Biochemist: The target is a bacterial transcriptional repressor protein: MGSPWGARVTLSVDSTPTFARRLKQARLHTGLSQKELGIRAGLDPHVASPRINQYERGKHEPKLETAERLAQALGIPAALLYTDDDLLAKLLLRWGSLSKQQKRELVKLIESTSEK

The starting binder is a nanobody, numbered sequentially along its chain: QVKLQESGGGLVQPGGSLRLSCASSVPILNNTRMGWYRQAPGKQRELVAGITGRGNTNYADSVKGRFTISRDDAKNTVFLQMNSLTTEDTAVYYCNAEIYRIFDSDDYWGQGTQVTVSS

Structure prediction before any mutation:
Amino acid sequence: MGSPWGARVTLSVDSTPTFARRLKQARLHTGLSQKELGIRAGLDPHVASPRINQYERGKHEPKLETAERLAQALGIPAALLYTDDDLLAKLLLRWGSLSKQQKRELVKLIESTSEK
Amino acid sequence: QVKLQESGGGLVQPGGSLRLSCASSVPILNNTRMGWYRQAPGKQRELVAGITGRGNTNYADSVKGRFTISRDDAKNTVFLQMNSLTTEDTAVYYCNAEIYRIFDSDDYWGQGTQVTVSS
Repeated sequence: MGSPWGARVTLSVDSTPTFARRLKQARLHTGLSQKELGIRAGLDPHVASPRINQYERGKHEPKLETAERLAQALGIPAALLYTDDDLLAKLLLRWGSLSKQQKRELVKLIESTSEK
Repeated sequence: QVKLQESGGGLVQPGGSLRLSCASSVPILNNTRMGWYRQAPGKQRELVAGITGRGNTNYADSVKGRFTISRDDAKNTVFLQMNSLTTEDTAVYYCNAEIYRIFDSDDYWGQGTQVTVSS
């Protein structure tokens, strides 16, 4: 087992479940360790690191309640953890910063475009 | 473009100490991981020490207790204090910055600074 800095972390999309990939991306972006994230999400400190590691390796996916706490600790919408499409994920990240008017105009734009 | 500038390398006797510095052209943020790597002739580059933007550190087993990574955020600078040096520590030392954006990451390297431990 190498150190977290001993090998470059490669974020693979081909074989990694969406949840695992999005969880790791968001964690690395926040700078939280696996242990810190798990503790903030309410996991027992003694198992926080190995539990988050299992989620990020795609070995186990948590129940929805735990996923929601993870998303809250990461400052992201929980839906992001289940979103494979990068464009939709980017929209989800920006959704909370949009005004009500901007949200309404965006939805109107989407509803007016041709369906293909 | 992130620029990294190492300094502080040189020649030192066994048992001696050196302090390496790495100045970054950008702030060290929560999404930034800084590290020191080294490469001896004929060997692969290996991690020596790392520090996250939140201050968590990690060390190679060969340097634990002898080397300390630290940072000065006001100067955007990371340091490697190297004590109790041996000839096996002789290498070119590289500063690395990895910046994790939510959908990708970028990786930056300094040019390296030579550390030579010899009598």

Structural biologist: Every structure and binding effect here is predicted by computation rather than measured.

Biochemist: The first trial puts aspartate in place of the binder's Asn30, in CDR1, and asparagine in place of Asp107, in CDR3. What happens?

Structural biologist: Asn30 grazes the target's His29, Thr30 and Gly31, while Asp107 has no lasting contact. The variant is predicted to bind worse. It has no reliable pose, so neither swap can be singled out, and the starting design remains the incumbent.

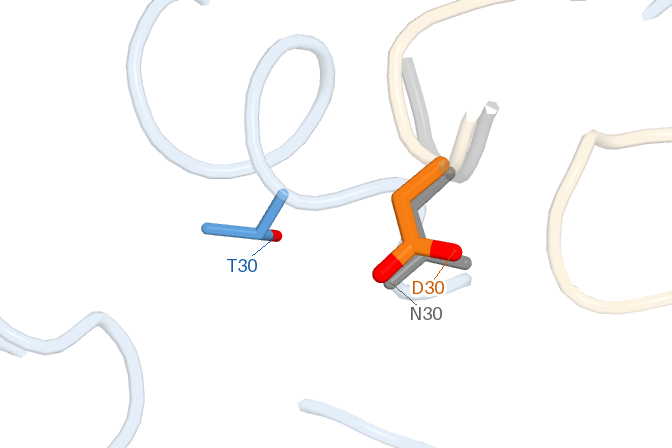
Aspartate in place of Asn30 near target Thr30, with the old side chain gray, the new one orange and target residues blue. Throughout, dashed lines are the polar contacts of just the one model drawn; the discussion ignores those that don't recur across predictions.

Biochemist: What about phenylalanine in place of Ile102, in CDR3, with alanine in place of Asp107?

Structural biologist: Ile102 rests against the target's Ala26 and Leu93. The pair scores above the incumbent and is carried forward. Phe102 keeps those partners and adds Gln25, His29 and Leu80, while Ala107 makes no stable contact. The larger ring plausibly fills this partly hydrophobic helical surface better, though removing the charge at 107 may contribute.

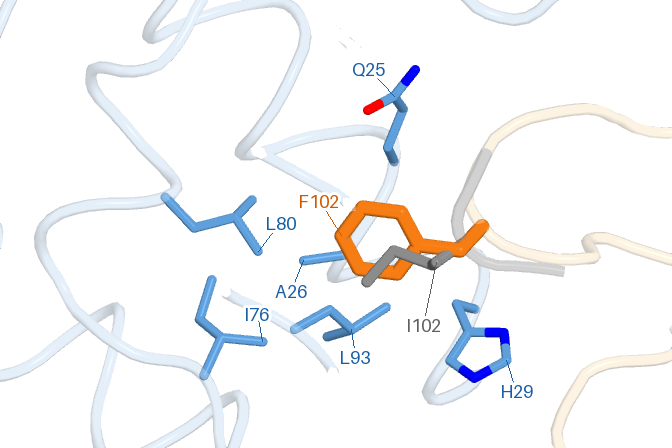
Phenylalanine in place of Ile102, with target Gln25, Ala26, His29, Leu80 and Leu93.

Biochemist: And leucine in place of Asn56, in CDR2, with tyrosine in place of Asp106, in CDR3?

Structural biologist: Asn56 hydrogen-bonds to the target's Glu36, and Asp106 has no regular partner. The variant scores level with the incumbent, which stays. Leu56 only brushes target Ser33, and Tyr106 lies against Arg8. The pose shifts, with the binder's Ser105 and Ala107 forming backbone hydrogen bonds to target Val9 and Ala7. Gains and losses may cancel.

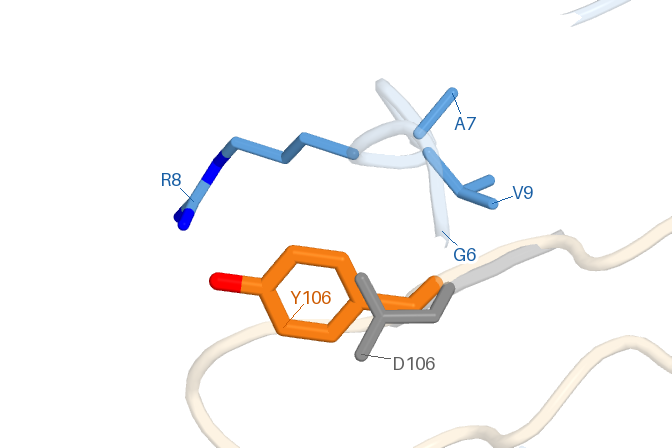
Tyrosine in place of Asp106, with target Gly6, Ala7, Arg8 and Val9.

Biochemist: How does leucine in place of Tyr100, in CDR3, fare?

Structural biologist: Tyr100 sits against the target's Leu28, and its backbone hydrogen-bonds to His29. The swap is strongly disfavored by the calculation. No dependable pose remains, which suggests that a smaller aliphatic side chain cannot replace the tyrosine as an anchor.

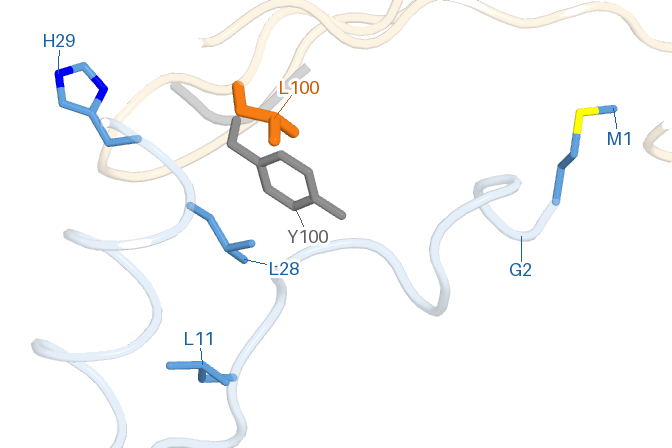
Leucine in place of Tyr100, with target Leu11, Leu28 and His29.

Biochemist: Suppose we put threonine in place of Asn30?

Structural biologist: Asn30 still skims the target's His29, Thr30 and Gly31. Predicted binding is essentially unchanged, so asparagine stays. Threonine makes the same light contacts, as one might expect from a small, neutral, polar substitute at the rim.

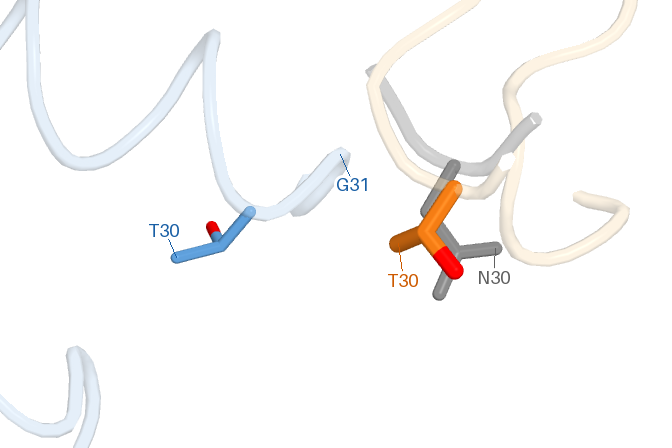
Threonine in place of Asn30, with target Thr30 and Gly31.

Biochemist: Next comes leucine in place of Tyr100, with isoleucine in place of Phe102.

Structural biologist: Tyr100 engages the target's Leu28 and His29, and Phe102 covers Gln25, Ala26, His29, Leu80 and Leu93. This variant is predicted to bind far worse, and its placement is uncertain. Leucine at 100 is already very costly alone, so we learn little about position 102.

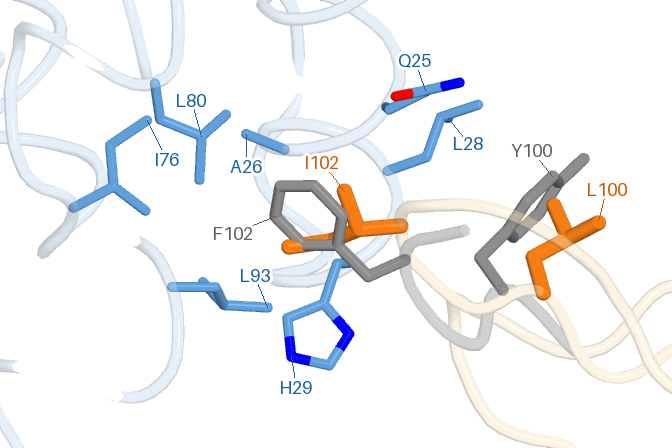
Leucine in place of Tyr100 and isoleucine in place of Phe102, with target Ala26, Leu28, His29 and Leu93.

Biochemist: What of tyrosine in place of Arg54, in CDR2, and tryptophan in place of Phe102?

Structural biologist: Arg54 hydrogen-bonds to the backbone of target Thr30 and lies along Gly31 and Leu32, near the similarly charged Arg40. Phe102 occupies its helical patch. The pair scores far below the incumbent, without a trustworthy pose. Tryptophan may be too bulky, or arginine's hydrogen bond may be missed; the trial cannot distinguish these.

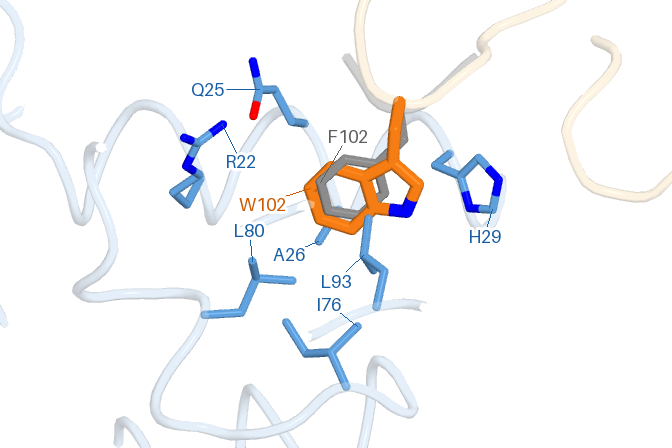
Tryptophan in place of Phe102, with target Gln25, Ala26, His29, Leu80 and Leu93.

Biochemist: And valine in place of Thr52, in CDR2, with valine in place of Ala107?

Structural biologist: Thr52 grazes the target's Gly31, and Ala107 has no consistent partner. The calculation disfavors the pair. Val52 still just reaches Gly31 and Val107 brushes Arg8, but the binder's Arg54 loses its hydrogen bond to Thr30 and its contact with Gly31. That loosening may explain the drop, though either valine could cause it.

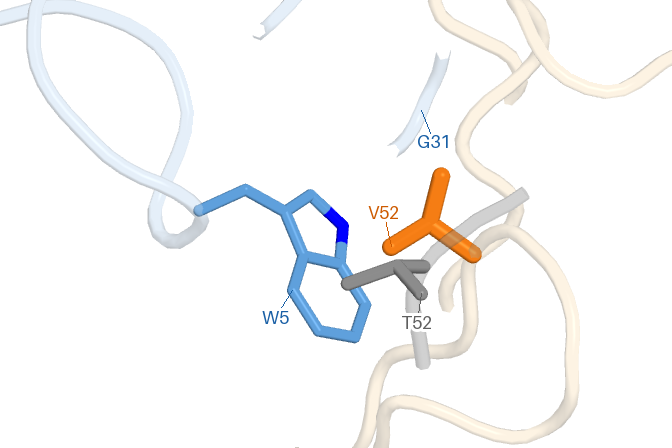
Valine in place of Thr52, with target Trp5 and Gly31.

Biochemist: Within CDR3, what about threonine in place of Phe103 and methionine in place of Ser105?

Structural biologist: Phe103 leans on the target's Ala89, Lys90 and Leu93, while Ser105 has no lasting contact. This design is predicted to bind better and becomes the incumbent. The pose shifts: Thr103 meets Asp86 and Lys90, Met105 meets Val9 and Leu11, and their backbones hydrogen-bond to those of Leu11 and Val9, respectively. The binder's Phe102 leaves His29 and picks up Ala89 and Lys90, and its Asp104 reaches Arg8. CDR3 now pairs with the target's strand as in a beta sheet, a likely source of the gain, though neither swap can claim it alone.

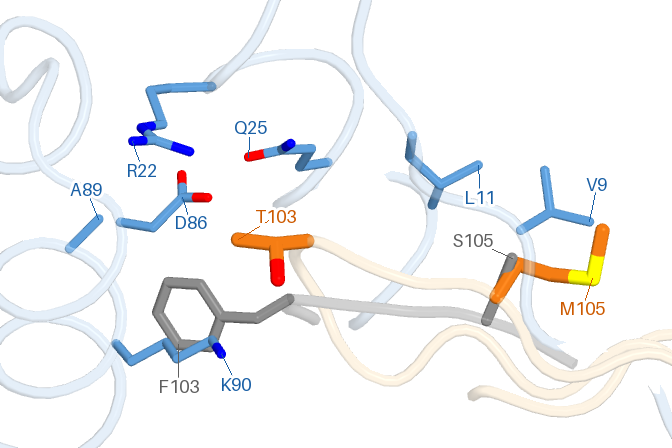
Threonine in place of Phe103 and methionine in place of Ser105, with target Val9, Leu11, Asp86 and Lys90.

Biochemist: How about tryptophan in place of Tyr100, with leucine in place of Arg101?

Structural biologist: Tyr100 now touches the target's Leu11 and Leu28. Both binder residues hydrogen-bond through their backbones to His29, and Arg101 sits near the positive Arg8. The variant scores far below the incumbent. Trp100 preserves tyrosine's contacts, Leu101 only skims Arg8 and His29 without the hydrogen bond, and the binder's Met105 loses Leu11. These modest changes do not fully explain so large a drop.

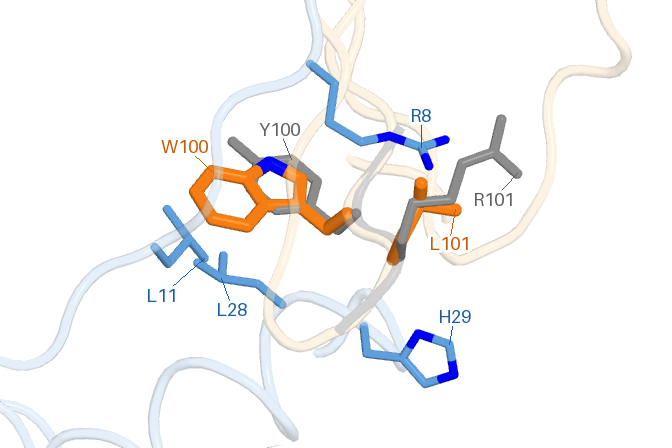
Tryptophan in place of Tyr100 and leucine in place of Arg101, with target Arg8, Leu11, Leu28 and His29.

Biochemist: And methionine in place of Phe102, with serine in place of Thr103?

Structural biologist: Phe102 spans the target's Gln25, Ala26, Leu80, Ala89, Lys90 and Leu93. Thr103 touches Asp86 and Lys90 and pairs with Leu11's backbone. The pair is heavily disfavored by the calculation, and no clear pose emerges. Losing a rigid ring and a branched side chain together may leave the loop too loosely seated.

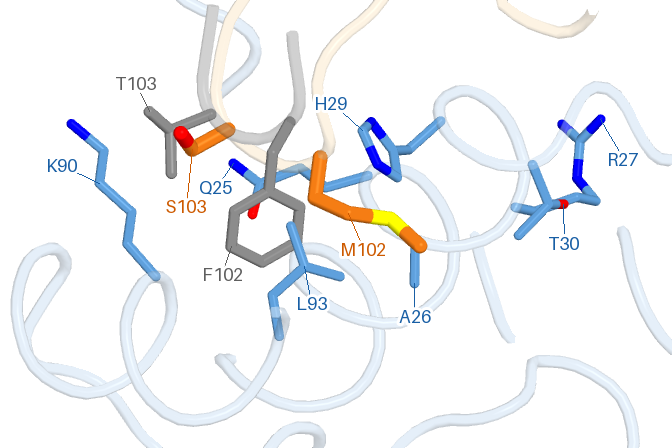
Methionine in place of Phe102 and serine in place of Thr103, laid onto the earlier design's pose, with target Gln25, Ala26, Lys90 and Leu93.

Biochemist: What does alanine in place of Met105 do?

Structural biologist: Met105 contacts the target's Val9 and Leu11 and pairs with Val9's backbone. The variant scores about the same, so methionine stays. Alanine keeps all those contacts, suggesting that the backbone matters more here than side-chain length. The binder's Asp104 trades a hydrogen bond to Thr10 for a salt bridge to Arg8, its Arg101 moves away from Arg8, and its Thr103 loses the backbone bond to Leu11.

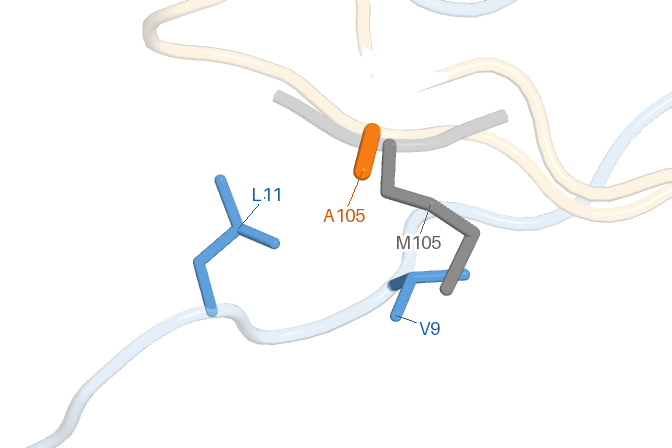
Alanine in place of Met105, with target Val9 and Leu11.

Biochemist: And asparagine in place of Thr52?

Structural biologist: Thr52 makes only glancing contact with the target's Gly31. The calculation favors this swap, giving a new incumbent. Asn52 hydrogen-bonds to Gly31's backbone, and the binder's Asn56 now does too. Glycine leaves its backbone accessible, and asparagine's amide probably reaches it where the shorter threonine does not.

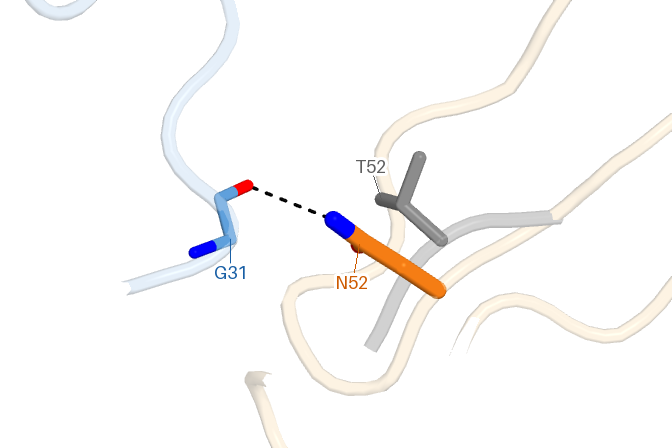
Asparagine in place of Thr52, with target Gly31.

Biochemist: What about histidine in place of Asn30 and arginine in place of Ala107?

Structural biologist: Asn30 brushes the target's Thr30 and Gly31, and Ala107 now pairs with Ala7's backbone. The variant is predicted to bind worse. His30 settles against Thr30 and Arg107 keeps the pairing, but the binder's Asn56 loses its bond to Gly31. That loss, or added positive charge near target Arg8, could be responsible.

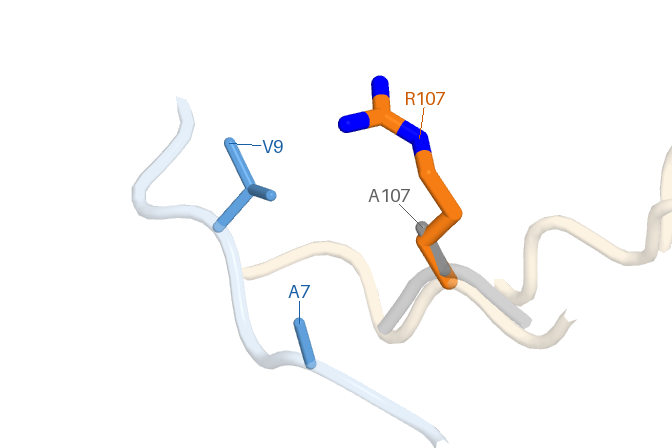
Arginine in place of Ala107, with target Ala7 and Val9.

Biochemist: Now take leucine in place of Asn56, with alanine in place of Met105.

Structural biologist: Asn56 hydrogen-bonds to the target's Glu36 and Gly31's backbone, and Met105 lies along Val9 and Leu11. The calculation rates the pair on a par with the incumbent, which stays. Leu56 exchanges its hydrogen bonds for contact with Ser33, perhaps an even trade. Ala105 holds the strand, with the same neighboring rearrangements it produces alone.

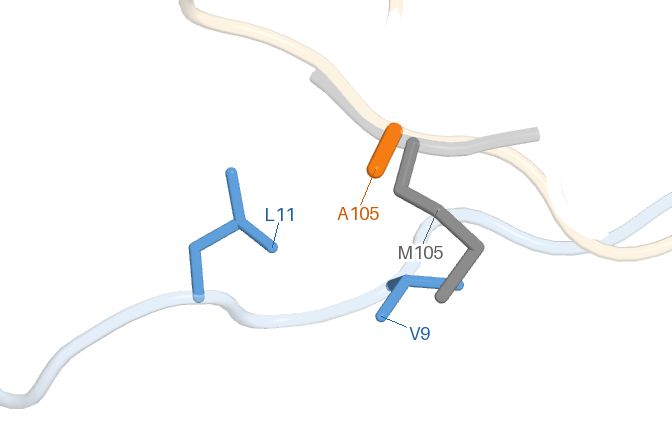
Alanine in place of Met105, with target Val9 and Leu11.

Biochemist: And leucine in place of Asn56, with lysine in place of Glu98, in CDR3?

Structural biologist: Asn56 bonds to the target's Gly31 and Glu36, while Glu98 has no stable partner. Predicted binding hardly changes, and neither swap is kept. Leu56 again rests on Ser33. Lys98 finds no partner either, which probably explains why the charge reversal is tolerated.

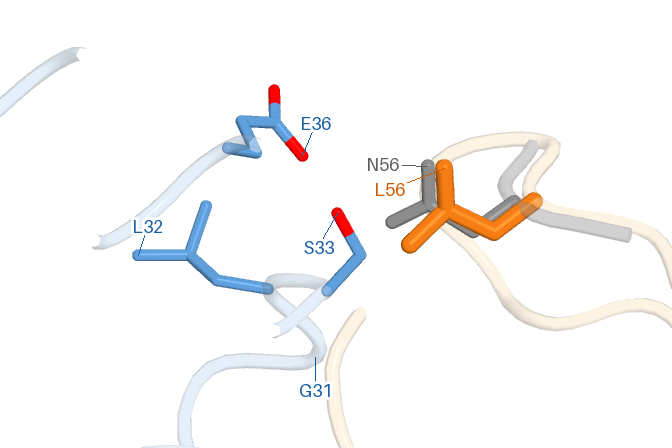
Leucine in place of Asn56, with target Gly31, Leu32, Ser33 and Glu36.

Biochemist: How does this incumbent take leucine in place of Asn56 and tyrosine in place of Asp106?

Structural biologist: Asn56 has those same bonds, and Asp106 now forms a salt bridge with the target's Arg8. The pair scores far below the incumbent. Leu56 meets Ser33, and Tyr106 lies against Arg8 with no charge to offer. The binder's Gln1 and Tyr108 both lose Trp5, although its Thr103 gains Gln25 and its Arg101 leaves Arg8. These swaps are probably harmless in the earlier design because Asp106 has no salt bridge to lose there.

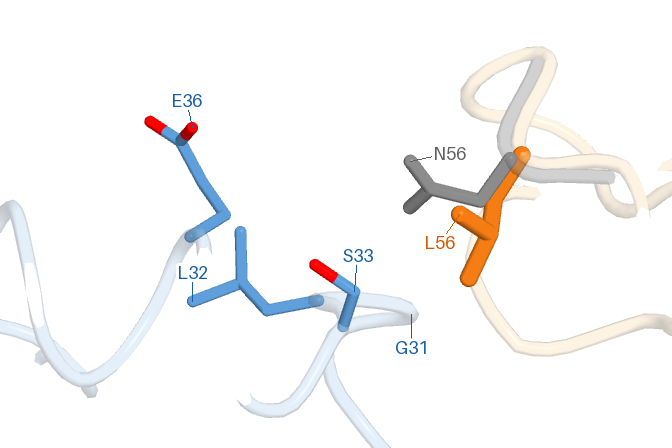
Leucine in place of Asn56, with target Gly31, Leu32, Ser33 and Glu36.

Biochemist: What about leucine in place of Asn56 by itself?

Structural biologist: Starting from the same bonds to target Gly31 and Glu36, the swap scores level with the incumbent, so asparagine stays. Leu56 again leans on Ser33. Since it costs little alone, the previous drop points to tyrosine at 106.

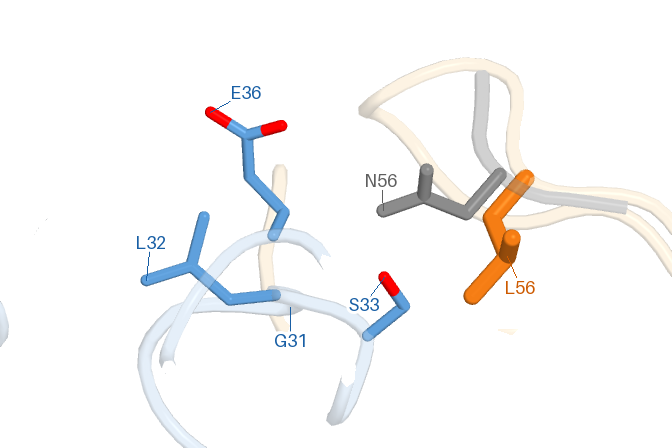
Leucine in place of Asn56, with target Gly31, Leu32, Ser33 and Glu36.

Biochemist: Which design is best overall?

Structural biologist: The incumbent carrying Asn52, Phe102, Thr103, Met105 and Ala107. It is predicted to bind far better than the starting nanobody, with a confidently modelled interface: QVKLQESGGGLVQPGGSLRLSCASSVPILNNTRMGWYRQAPGKQRELVAGINGRGNTNYADSVKGRFTISRDDAKNTVFLQMNSLTTEDTAVYYCNAEIYRFTDMDAYWGQGTQVTVSS

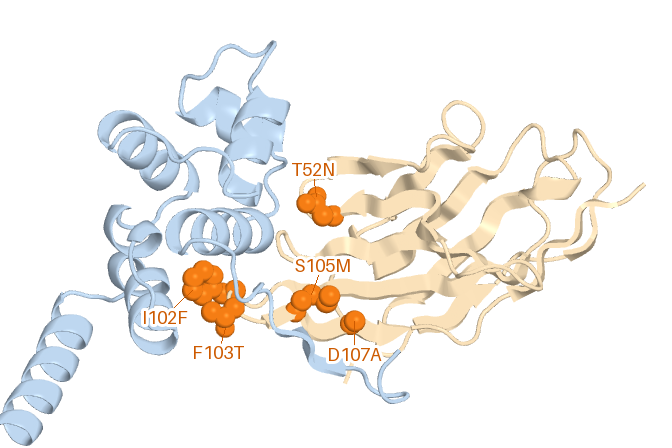
The final complex, with the target pale blue, the binder pale orange and side chains that differ from the start as orange spheres.

Biochemist: So what does this target want from a binder?

Structural biologist: The predictions favor a CDR3 that grips both the target's helices and its strand. That means tyrosine at binder position 100 against Leu11 and Leu28, and phenylalanine at 102 on the patch around Ala26, Leu80 and Leu93. The backbones of Thr103, Met105 and Ala107 pair with target Leu11, Val9 and Ala7, with alanine also serving at 105, while aspartate at 106 answers Arg8. In CDR2, they favor asparagine at 52 for target Gly31's backbone, beside Arg54 bonding to Thr30's.

Binder positions 56 and 98 appear tolerant, and 30 accepts threonine. The predictions argue against leucine at 100 and against giving up Asp106 once its salt bridge forms. Replacing Arg54, Arg101 or Phe102 also looks risky, though each is replaced only alongside another swap.